Sequence variants of a two-helix minibinder modelled against a B30.2/SPRY domain

The target is a B30.2/SPRY domain-containing protein from Euteleosteomorpha, and the binder is a 71-residue minibinder. All structures here are computed, and the effect of each substitution is inferred from how a structure prediction model scores the interface; nothing is measured.

Target sequence: DSCELTIDTNTVNKHIKLSDNNRKVTYVEEDQSYPDHPDRFDYWPQLLCRTGLTGRCYWEVEWRGRVNLSVSYRGIRRKGNSGDCLFGYNDQSWSLRCSYEGYYVRHNETVTRITSSSSSFSGRVAVYVDCPAGSLSFYRVSSDTLIHLHTFSTTFTEPLYPGFRFWSYGSSVSLC

Starting design: MTFNEILAMFKDELRRTQAELGRILDAADLNRKLAKIYIEDIADVSRDIALAKEDRRAYRAAGGEEDADDD

A model of the two together, with the target as the first chain:
């Protein structure tokens, strides 16, 4: 069920820098001067991965700083400063927020806090989606052990695209 | 120009003015929602700061040292 993620460079906000053979994304102050594109997020520092998921998929990422690890339907709004564009603030997207204080999840604006035993500026998260079953699960990875964070149970009606959102300059996500 | 034509002109102006008010009210609502998002972010980062300060205090109490002490 392991899936390899690929960044859809046409969706990447102009303040997100790609590095490490497009395996790492970092939120930066410098405009990267990407061409305008109808699929590009132009306000929120967000991006989507290229392949729509319709089955079971497992992936891991390393995060640093203040980020959201998300999945979204393809049709999420791209332009403007509305919550309709922001992962977790609409019915099109599901999000895990990762920061020093720990983790919480958001869907359709609603937040669910997750109890955490320690604070960290960085971490490793595993995501498992079973699209036919309607489940999306987040785990933190500690010494090769998966520690469950949250499971969304719903009905997915469209293919799901992994995505990332950044809150602070210097924050990053590395595809594992 | 007939009275019917004059009234049609005024009704068209009314329609256009009502539409513009609607757009203004929608923009105000959007600004309110955007402000809420930033207020939440401020609260989030404030909690991160508070926790990092707490951890730094615990680290220092256990004998830990850092480069700068010009806080």
């Amino acid at each position: 069920d392991s899936c390899e993620l690929t960044i859809d460079t046409n969706t990447v906000n102009k303040h997100i820098k790609l590095s490490d053979n497009n395996r790492k994304v970092t939120y930066v102050e410098e405009d990267q001067s990407y061409p305008d594109h109808p699929d590009r997020f132009d306000y929120w520092p967000q991006l989507l991965c290229r392949t729509g998921l319709t089955g079971r998929c497992y992936w891991e990422v390393e995060w640093r700083g203040r980020v959201n690890l998300s999945v979204s339907y393809r049709g999420i709004r791209r332009k403007g400063n509305s919550g309709d564009c922001l992962f977790g603030y609409n019915d099109q997207s599901w999000s895990l927020r990762c920061s020093y204080e720990g983790y919480y999840v958001r869907h359709n604006e609603t937040v669910t806090r997750i109890t955490s035993s320690s604070s960290s500026f960085s971490g490793r998260v595993a995501v498992y989606v079973d699209c036919p079953a309607g489940s999306l699960s987040f785990y933190r990875v500690s010494s090769d052990t998966l520690i469950h964070l949250h499971t969304f149970s719903t009905t997915f009606t469209e293919p799901l695209y992994p995505g990332f959102r950044f809150w602070s300059y210097g924050s990053s996500v590395s595809l594992c | 120009m007939t009275f019917n034509e004059i009234l049609a002109m005024f009704k068209d102006e009314l329609r256009r003015t009502q539409a513009e008010l609607g757009r203004i009210l929608d923009a105000a609502d959007l600004n309110r929602k955007l402000a809420k998002i930033y207020i939440e972010d401020i609260a989030d980062v404030s909690r991160d700061i508070a926790l990092a300060k707490e951890d730094r205090r615990a680290y220092r109490a256990a004998g830990g040292e850092e480069d700068a002490d010009d806080d």

In the starting model, helix 2 of the binder carries most of the interface. Near its beginning, binder Leu34 and Ile37 lie against target Trp44, with Leu34 also meeting target Asn81 and Ile37 reaching target Leu86 and Tyr89. Further along, acidic residues face a basic patch: binder Glu40 pairs with target Arg106, Asp41 and Asp48 with target Arg66, and Asp44 with target Arg97. Binder Arg47 pairs with target Glu101, while Leu51, Ala52 and Asp55 surround target Tyr100. Each variant below is built on the best design so far and compared with it.

1. The first variant carries Leu34Ser, near the start of helix 2. Leu34 makes nonpolar contact with target Trp44 and Asn81. The variant is expected to be a stronger binder and becomes the best design so far. Ser34 gives up the contact with Trp44 and hydrogen-bonds to Asn81, through both its side chain and its backbone. A small polar residue probably suits this polar neighbour better than leucine does. Elsewhere, binder Met1 and Ile6 now reach target Phe121.

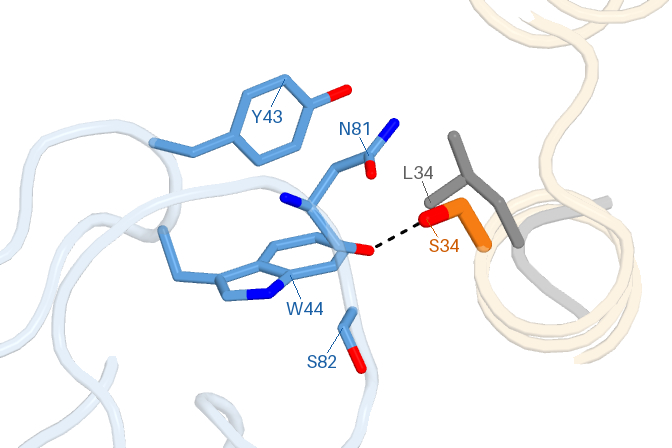
Leu34Ser with target Tyr43, Trp44, Asn81 and Ser82; the old side chain is gray, the new one orange and the target residues blue. These views use one predicted model apiece and draw its polar contacts as dashes; some don't hold up in repeat predictions, and the text doesn't count them.

2. The next variant combines Phe10Tyr + Ala52Val. Phe10, on helix 1, lies against target Arg66, Tyr100 and Phe121; Ala52, on helix 2, touches target Tyr100. The pair outperforms the best design so far in silico by a large margin and is carried forward. Both new residues keep the contacts of the old ones, and binder Glu13 now forms a salt bridge with target Arg66 and rests on target Trp167. Valine's extra nonpolar bulk beside Tyr100 may help, but the two substitutions are not tested apart, so neither can be credited.

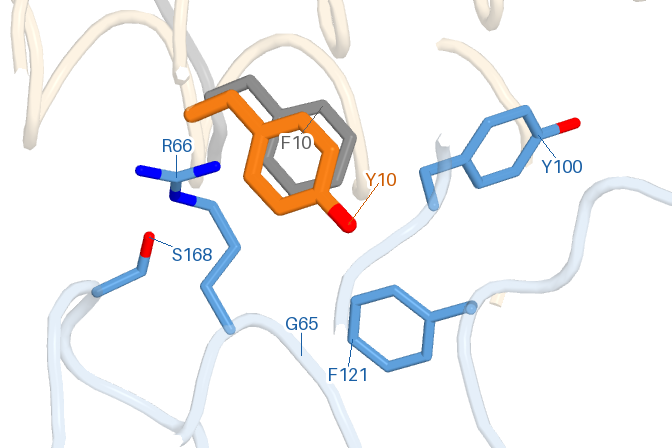
Phe10Tyr with target Gly65, Arg66, Tyr100, Phe121 and Ser168.

3. Here Ile6Val + Asp44Asn are made together. Ile6 packs against target Phe121, and Asp44 forms salt bridges with target Arg97 and Arg113 and a hydrogen bond with target Tyr104. The variant is predicted to bind more weakly and is set aside. Val6 still meets Phe121, whereas Asn44 keeps only a packing contact with Arg97, and Glu13 loses its salt bridge with Arg66. Removing a negative charge from a basic patch is a plausible cause, though the change at position 6 may contribute.

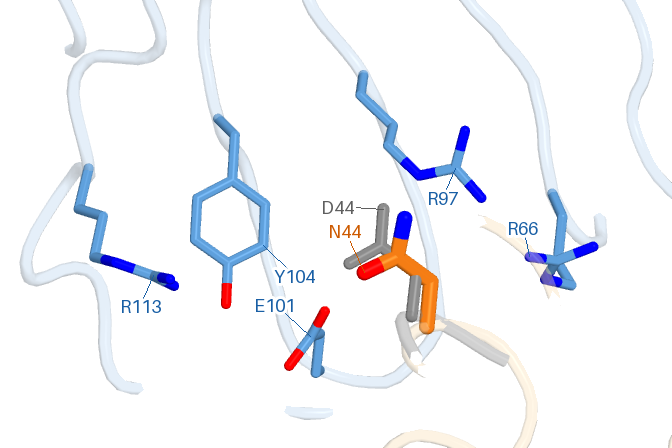
Asp44Asn with target Arg66, Arg97, Glu101, Tyr104 and Arg113.

4. This variant joins Phe3Ile + Ile37Arg. Phe3 has only a marginal contact with target Tyr100; Ile37 sits among target Trp44, Leu86 and Tyr89. A large predicted loss follows, and the best design so far stands. Neither new side chain is placed reliably in the model. A charged arginine is probably a poor replacement for isoleucine in such a nonpolar, aromatic setting, but the pairing with Phe3Ile leaves the share of each substitution open.

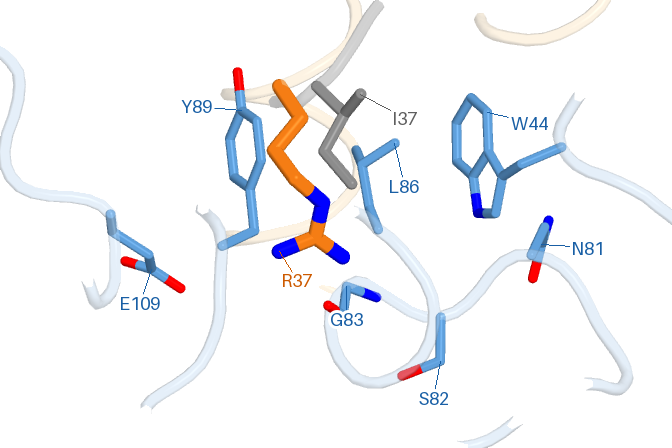
Ile37Arg with target Trp44, Asn81, Ser82, Gly83, Leu86, Tyr89 and Glu109.

5. Asp44Glu lengthens the acidic side chain that bridges to target Arg97 and Arg113 and hydrogen-bonds to target Tyr104. Predicted affinity is essentially unchanged, and the substitution is not kept. Glu44 holds Arg97 and Tyr104 and exchanges Arg113 for target Arg106. The likely reason is that the negative charge survives, with several arginines close enough to receive it.

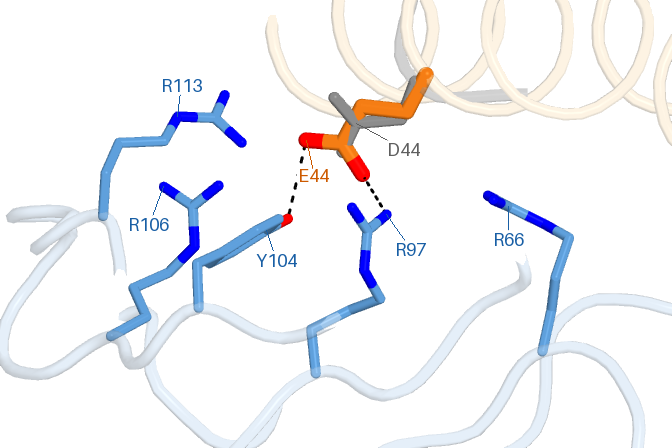
Asp44Glu with target Arg66, Arg97, Tyr104, Arg106 and Arg113.

6. Asp48Tyr replaces an acidic residue in the middle of the helix 2 interface. Asp48 forms a salt bridge with target Arg66, hydrogen-bonds to target Ser99 and the backbone of target Glu101, and lies against target Tyr100. The variant underperforms in silico and is not carried forward. Tyr48 still hydrogen-bonds to Arg66 and Ser99, but it cannot supply the negative charge that Arg66 had, which may be the main cost. Binder Tyr10 and Val45 also lose their contacts with Arg66.

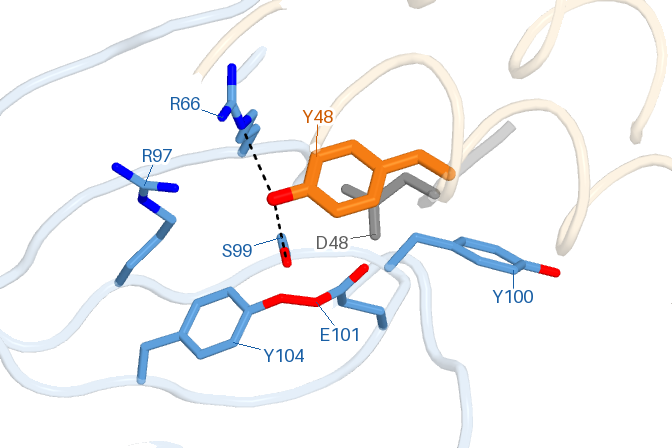
Asp48Tyr with target Arg66, Arg97, Ser99, Tyr100, Glu101 and Tyr104.

7. Arg47Asn shortens and neutralizes a helix 2 side chain. Arg47 packs against target Glu101 and forms a salt bridge with it, although target Arg113, of like charge, is close by. The variant is expected to reduce affinity strongly, so Arg47 stays. Asn47 retains a hydrogen bond to Glu101 but not the charge pairing, a loss that plausibly outweighs any relief from Arg113.

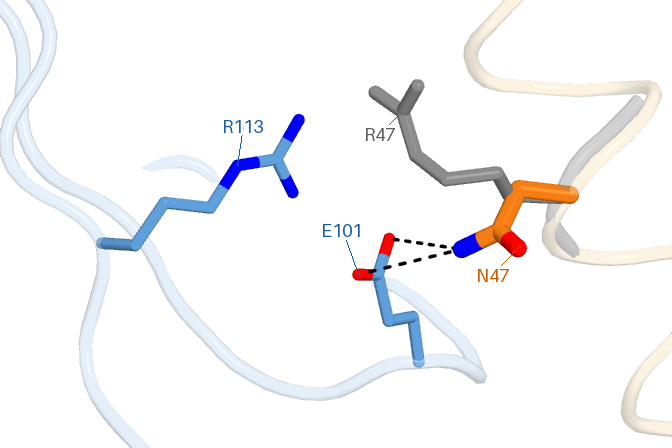
Arg47Asn with target Glu101 and Arg113.

8. Asn31Lys changes a loop residue just ahead of helix 2, where Asn31 only grazes target Asn81. The lysine variant is expected to be a weaker binder, and the best design so far is retained. Lys31 settles on no lasting partner in the target. So faint an original contact does not explain the loss.

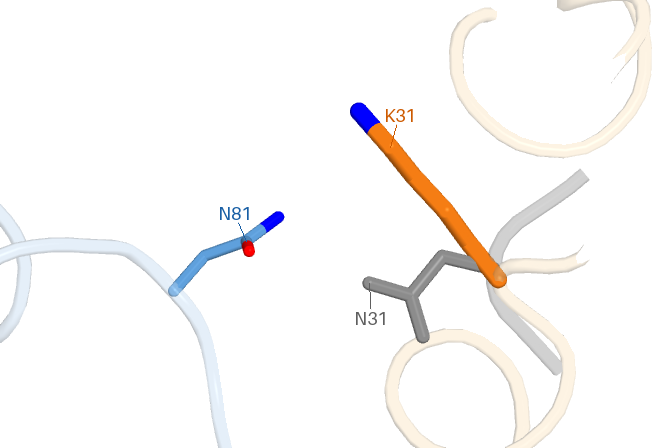
Asn31Lys with target Asn81.

9. Ser34Leu puts leucine back at position 34, now alongside Tyr10 and Val52. Ser34 hydrogen-bonds to the backbone of target Asn81. The outcome is a large predicted loss, and serine is kept. Leu34 regains its packing on target Trp44 and Asn81, yet binder Glu13 loses its contacts with target Arg66 and Ser168. As in the first variant, the polar residue is favored, probably because it suits Asn81 better.

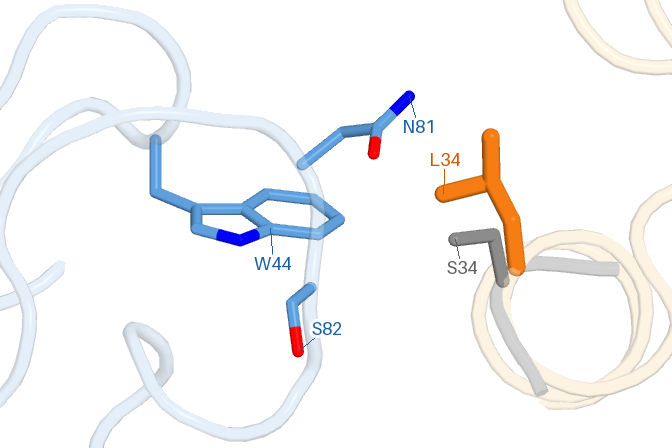
Ser34Leu with target Trp44, Asn81 and Ser82.

10. Thr17Tyr enlarges a helix 1 residue that has no lasting contact with the target. It is predicted to bind more tightly and becomes the best design so far. Tyr17 itself only skims target Arg165 and Trp167. Around it, binder Asp41 moves its salt bridge from target Arg66 to Arg165, and Asp44 now pairs with Arg66. Tyrosine's larger aromatic surface may help near Trp167, but such light contacts do not fully account for the gain.

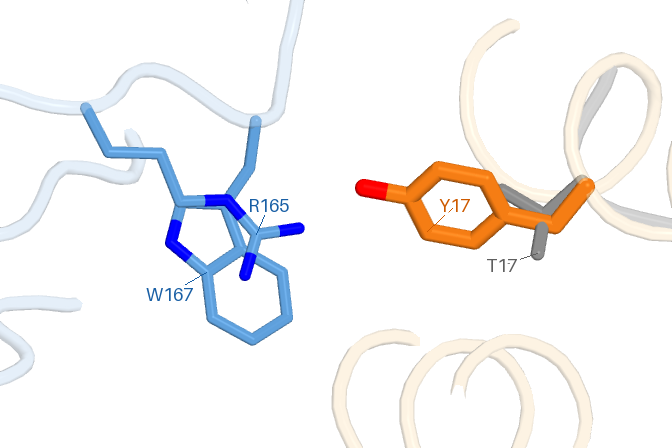
Thr17Tyr with target Arg165 and Trp167.

11. Arg47Asn is tried again, this time with Tyr17 present. Arg47 still pairs with target Glu101, and it now lies near two target residues of like charge, Arg97 and Arg113. No clear change in affinity is predicted, and arginine remains. Asn47 again hydrogen-bonds to Glu101 without a salt bridge. Less repulsion from the arginines might offset the lost pairing here, but the contacts do not settle why the same substitution costs so much more in the earlier background.

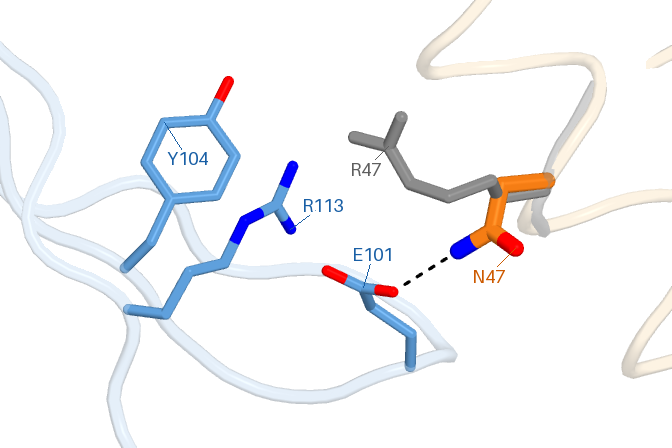
Arg47Asn with target Glu101, Tyr104 and Arg113.

12. Asn31Gln + Ile37Val alters the loop and the start of helix 2 together. Asn31 brushes target Asn81, and Ile37 packs against target Trp44, Leu86 and Tyr89. The pair is predicted to bind far more weakly and is rejected. Gln31 finds no stable partner, while Val37 touches the same three residues as before. Valine's smaller side chain may fill that space less well, but the contributions of the two substitutions cannot be separated.

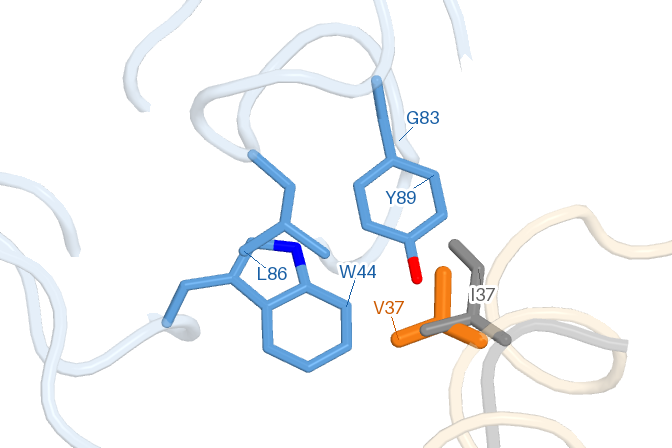
Ile37Val with target Trp44, Gly83, Leu86 and Tyr89.

13. Glu20Val removes a charged helix 1 residue that hydrogen-bonds to target Tyr43. The variant performs about on par with the best design so far in silico, which is left as it is. Val20 barely meets Tyr43, and the hydrogen bond is gone. That bond therefore seems to contribute little to the prediction.

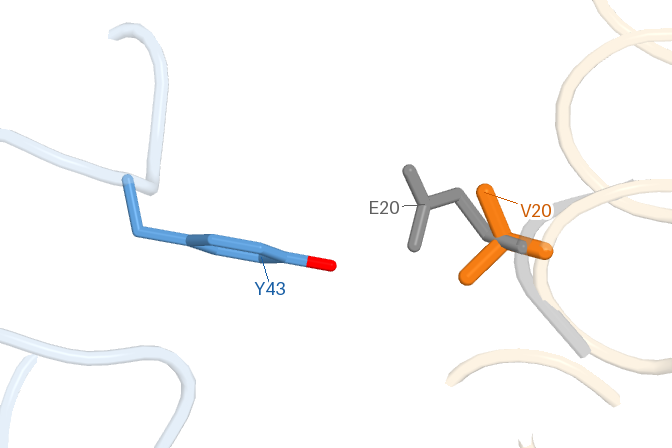
Glu20Val with target Tyr43.

14. Asp12Lys reverses the charge of a helix 1 residue that lightly touches target Tyr169. Predicted affinity hardly moves, and aspartate is retained. Lys12 forms a salt bridge with target Glu29, a natural match of opposite charges. This new pairing brings no clear predicted benefit.

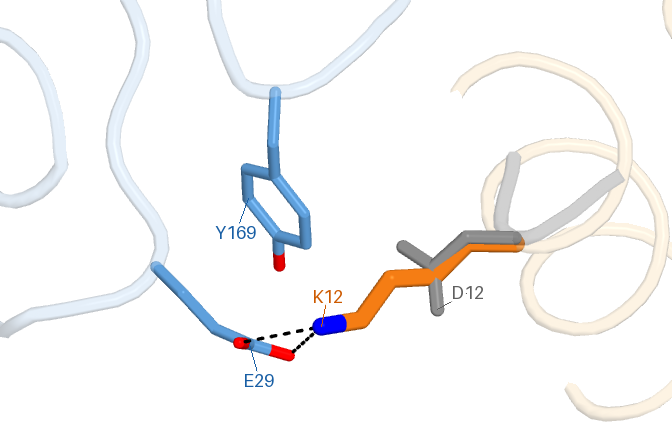
Asp12Lys with target Glu29 and Tyr169.

15. Glu40Asp shortens an acidic helix 2 residue that hydrogen-bonds to target Tyr89 and forms a salt bridge with target Arg106. The two designs are expected to bind about equally well, and glutamate stays. Asp40 only just reaches Tyr89 and no longer pairs with Arg106, probably because its side chain is shorter. The lost contacts appear to carry little weight.

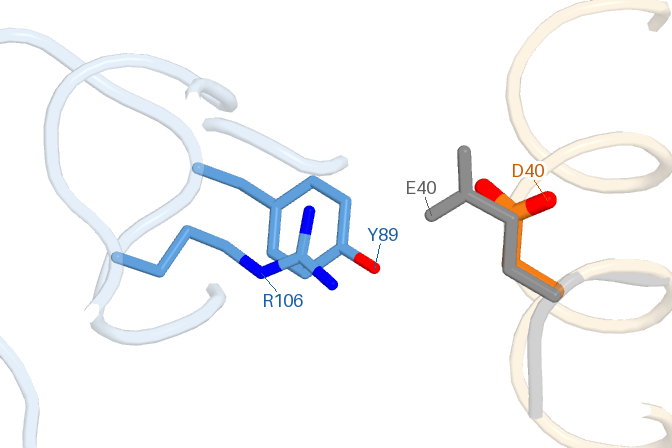
Glu40Asp with target Tyr89 and Arg106.

16. Asp44Gln neutralizes position 44. Asp44 forms salt bridges with target Arg66 and Arg97, hydrogen-bonds to target Tyr104 and packs on target Trp167, despite the like charge of target Glu101 nearby. A predicted loss results, and aspartate is kept. Gln44 hydrogen-bonds to Arg97 and lies against it but forms no salt bridge. This fits the earlier results at the position: the acidic glutamate holds its ground, whereas the neutral asparagine appears in a weaker pair.

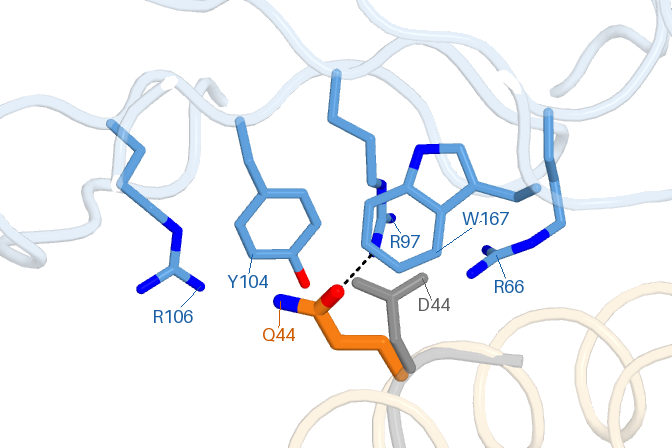
Asp44Gln with target Arg66, Arg97, Tyr104, Arg106 and Trp167.

The overall best design is therefore the one that carries Leu34Ser, Phe10Tyr, Ala52Val and Thr17Tyr, with a large predicted gain over the starting design.

Final design: MTFNEILAMYKDELRRYQAELGRILDAADLNRKSAKIYIEDIADVSRDIALVKEDRRAYRAAGGEEDADDD

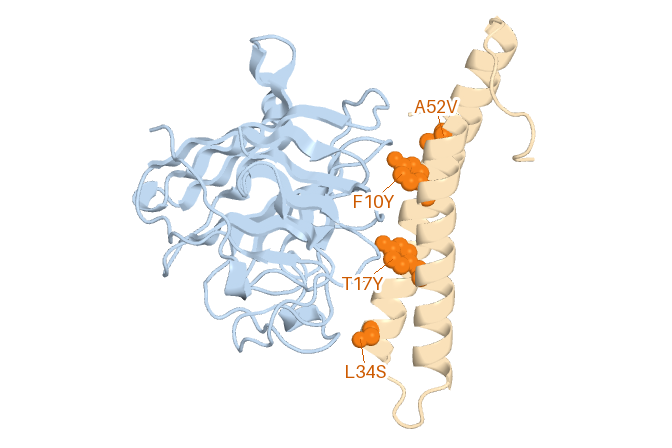
The whole final complex, with the target pale blue, the binder pale orange and the side chains that differ from the start shown as orange spheres.

What the predictions favor on this target is an acidic face on helix 2 set against its arginines, flanked by nonpolar and aromatic contacts. Position 44 needs a negative charge near target Arg66 and Arg97; aspartate and glutamate serve about equally, and neutral replacements are best avoided. Position 48 favors aspartate over tyrosine, in keeping with its salt bridge to Arg66. At position 34, beside target Asn81, small and polar serine is preferred to leucine in both backgrounds tested.

Position 37 faces target Trp44, Leu86 and Tyr89. Isoleucine is the safe choice there, since the variants with arginine or valine both fall well short, though each carries a second substitution. On helix 1, Tyr10 lies against target Arg66, Tyr100 and Phe121, and Val52 on helix 2 meets Tyr100; they are favored as a pair, not individually proven. Tyr17 is favored too, for reasons the contacts only partly show.

Arg47 is worth keeping opposite target Glu101, although its importance depends on the background. Asn31 is better not changed to lysine, for no evident reason. Positions 12, 20 and 40 tolerate the substitutions tried, a reminder that a visible hydrogen bond or salt bridge does not always carry predicted affinity.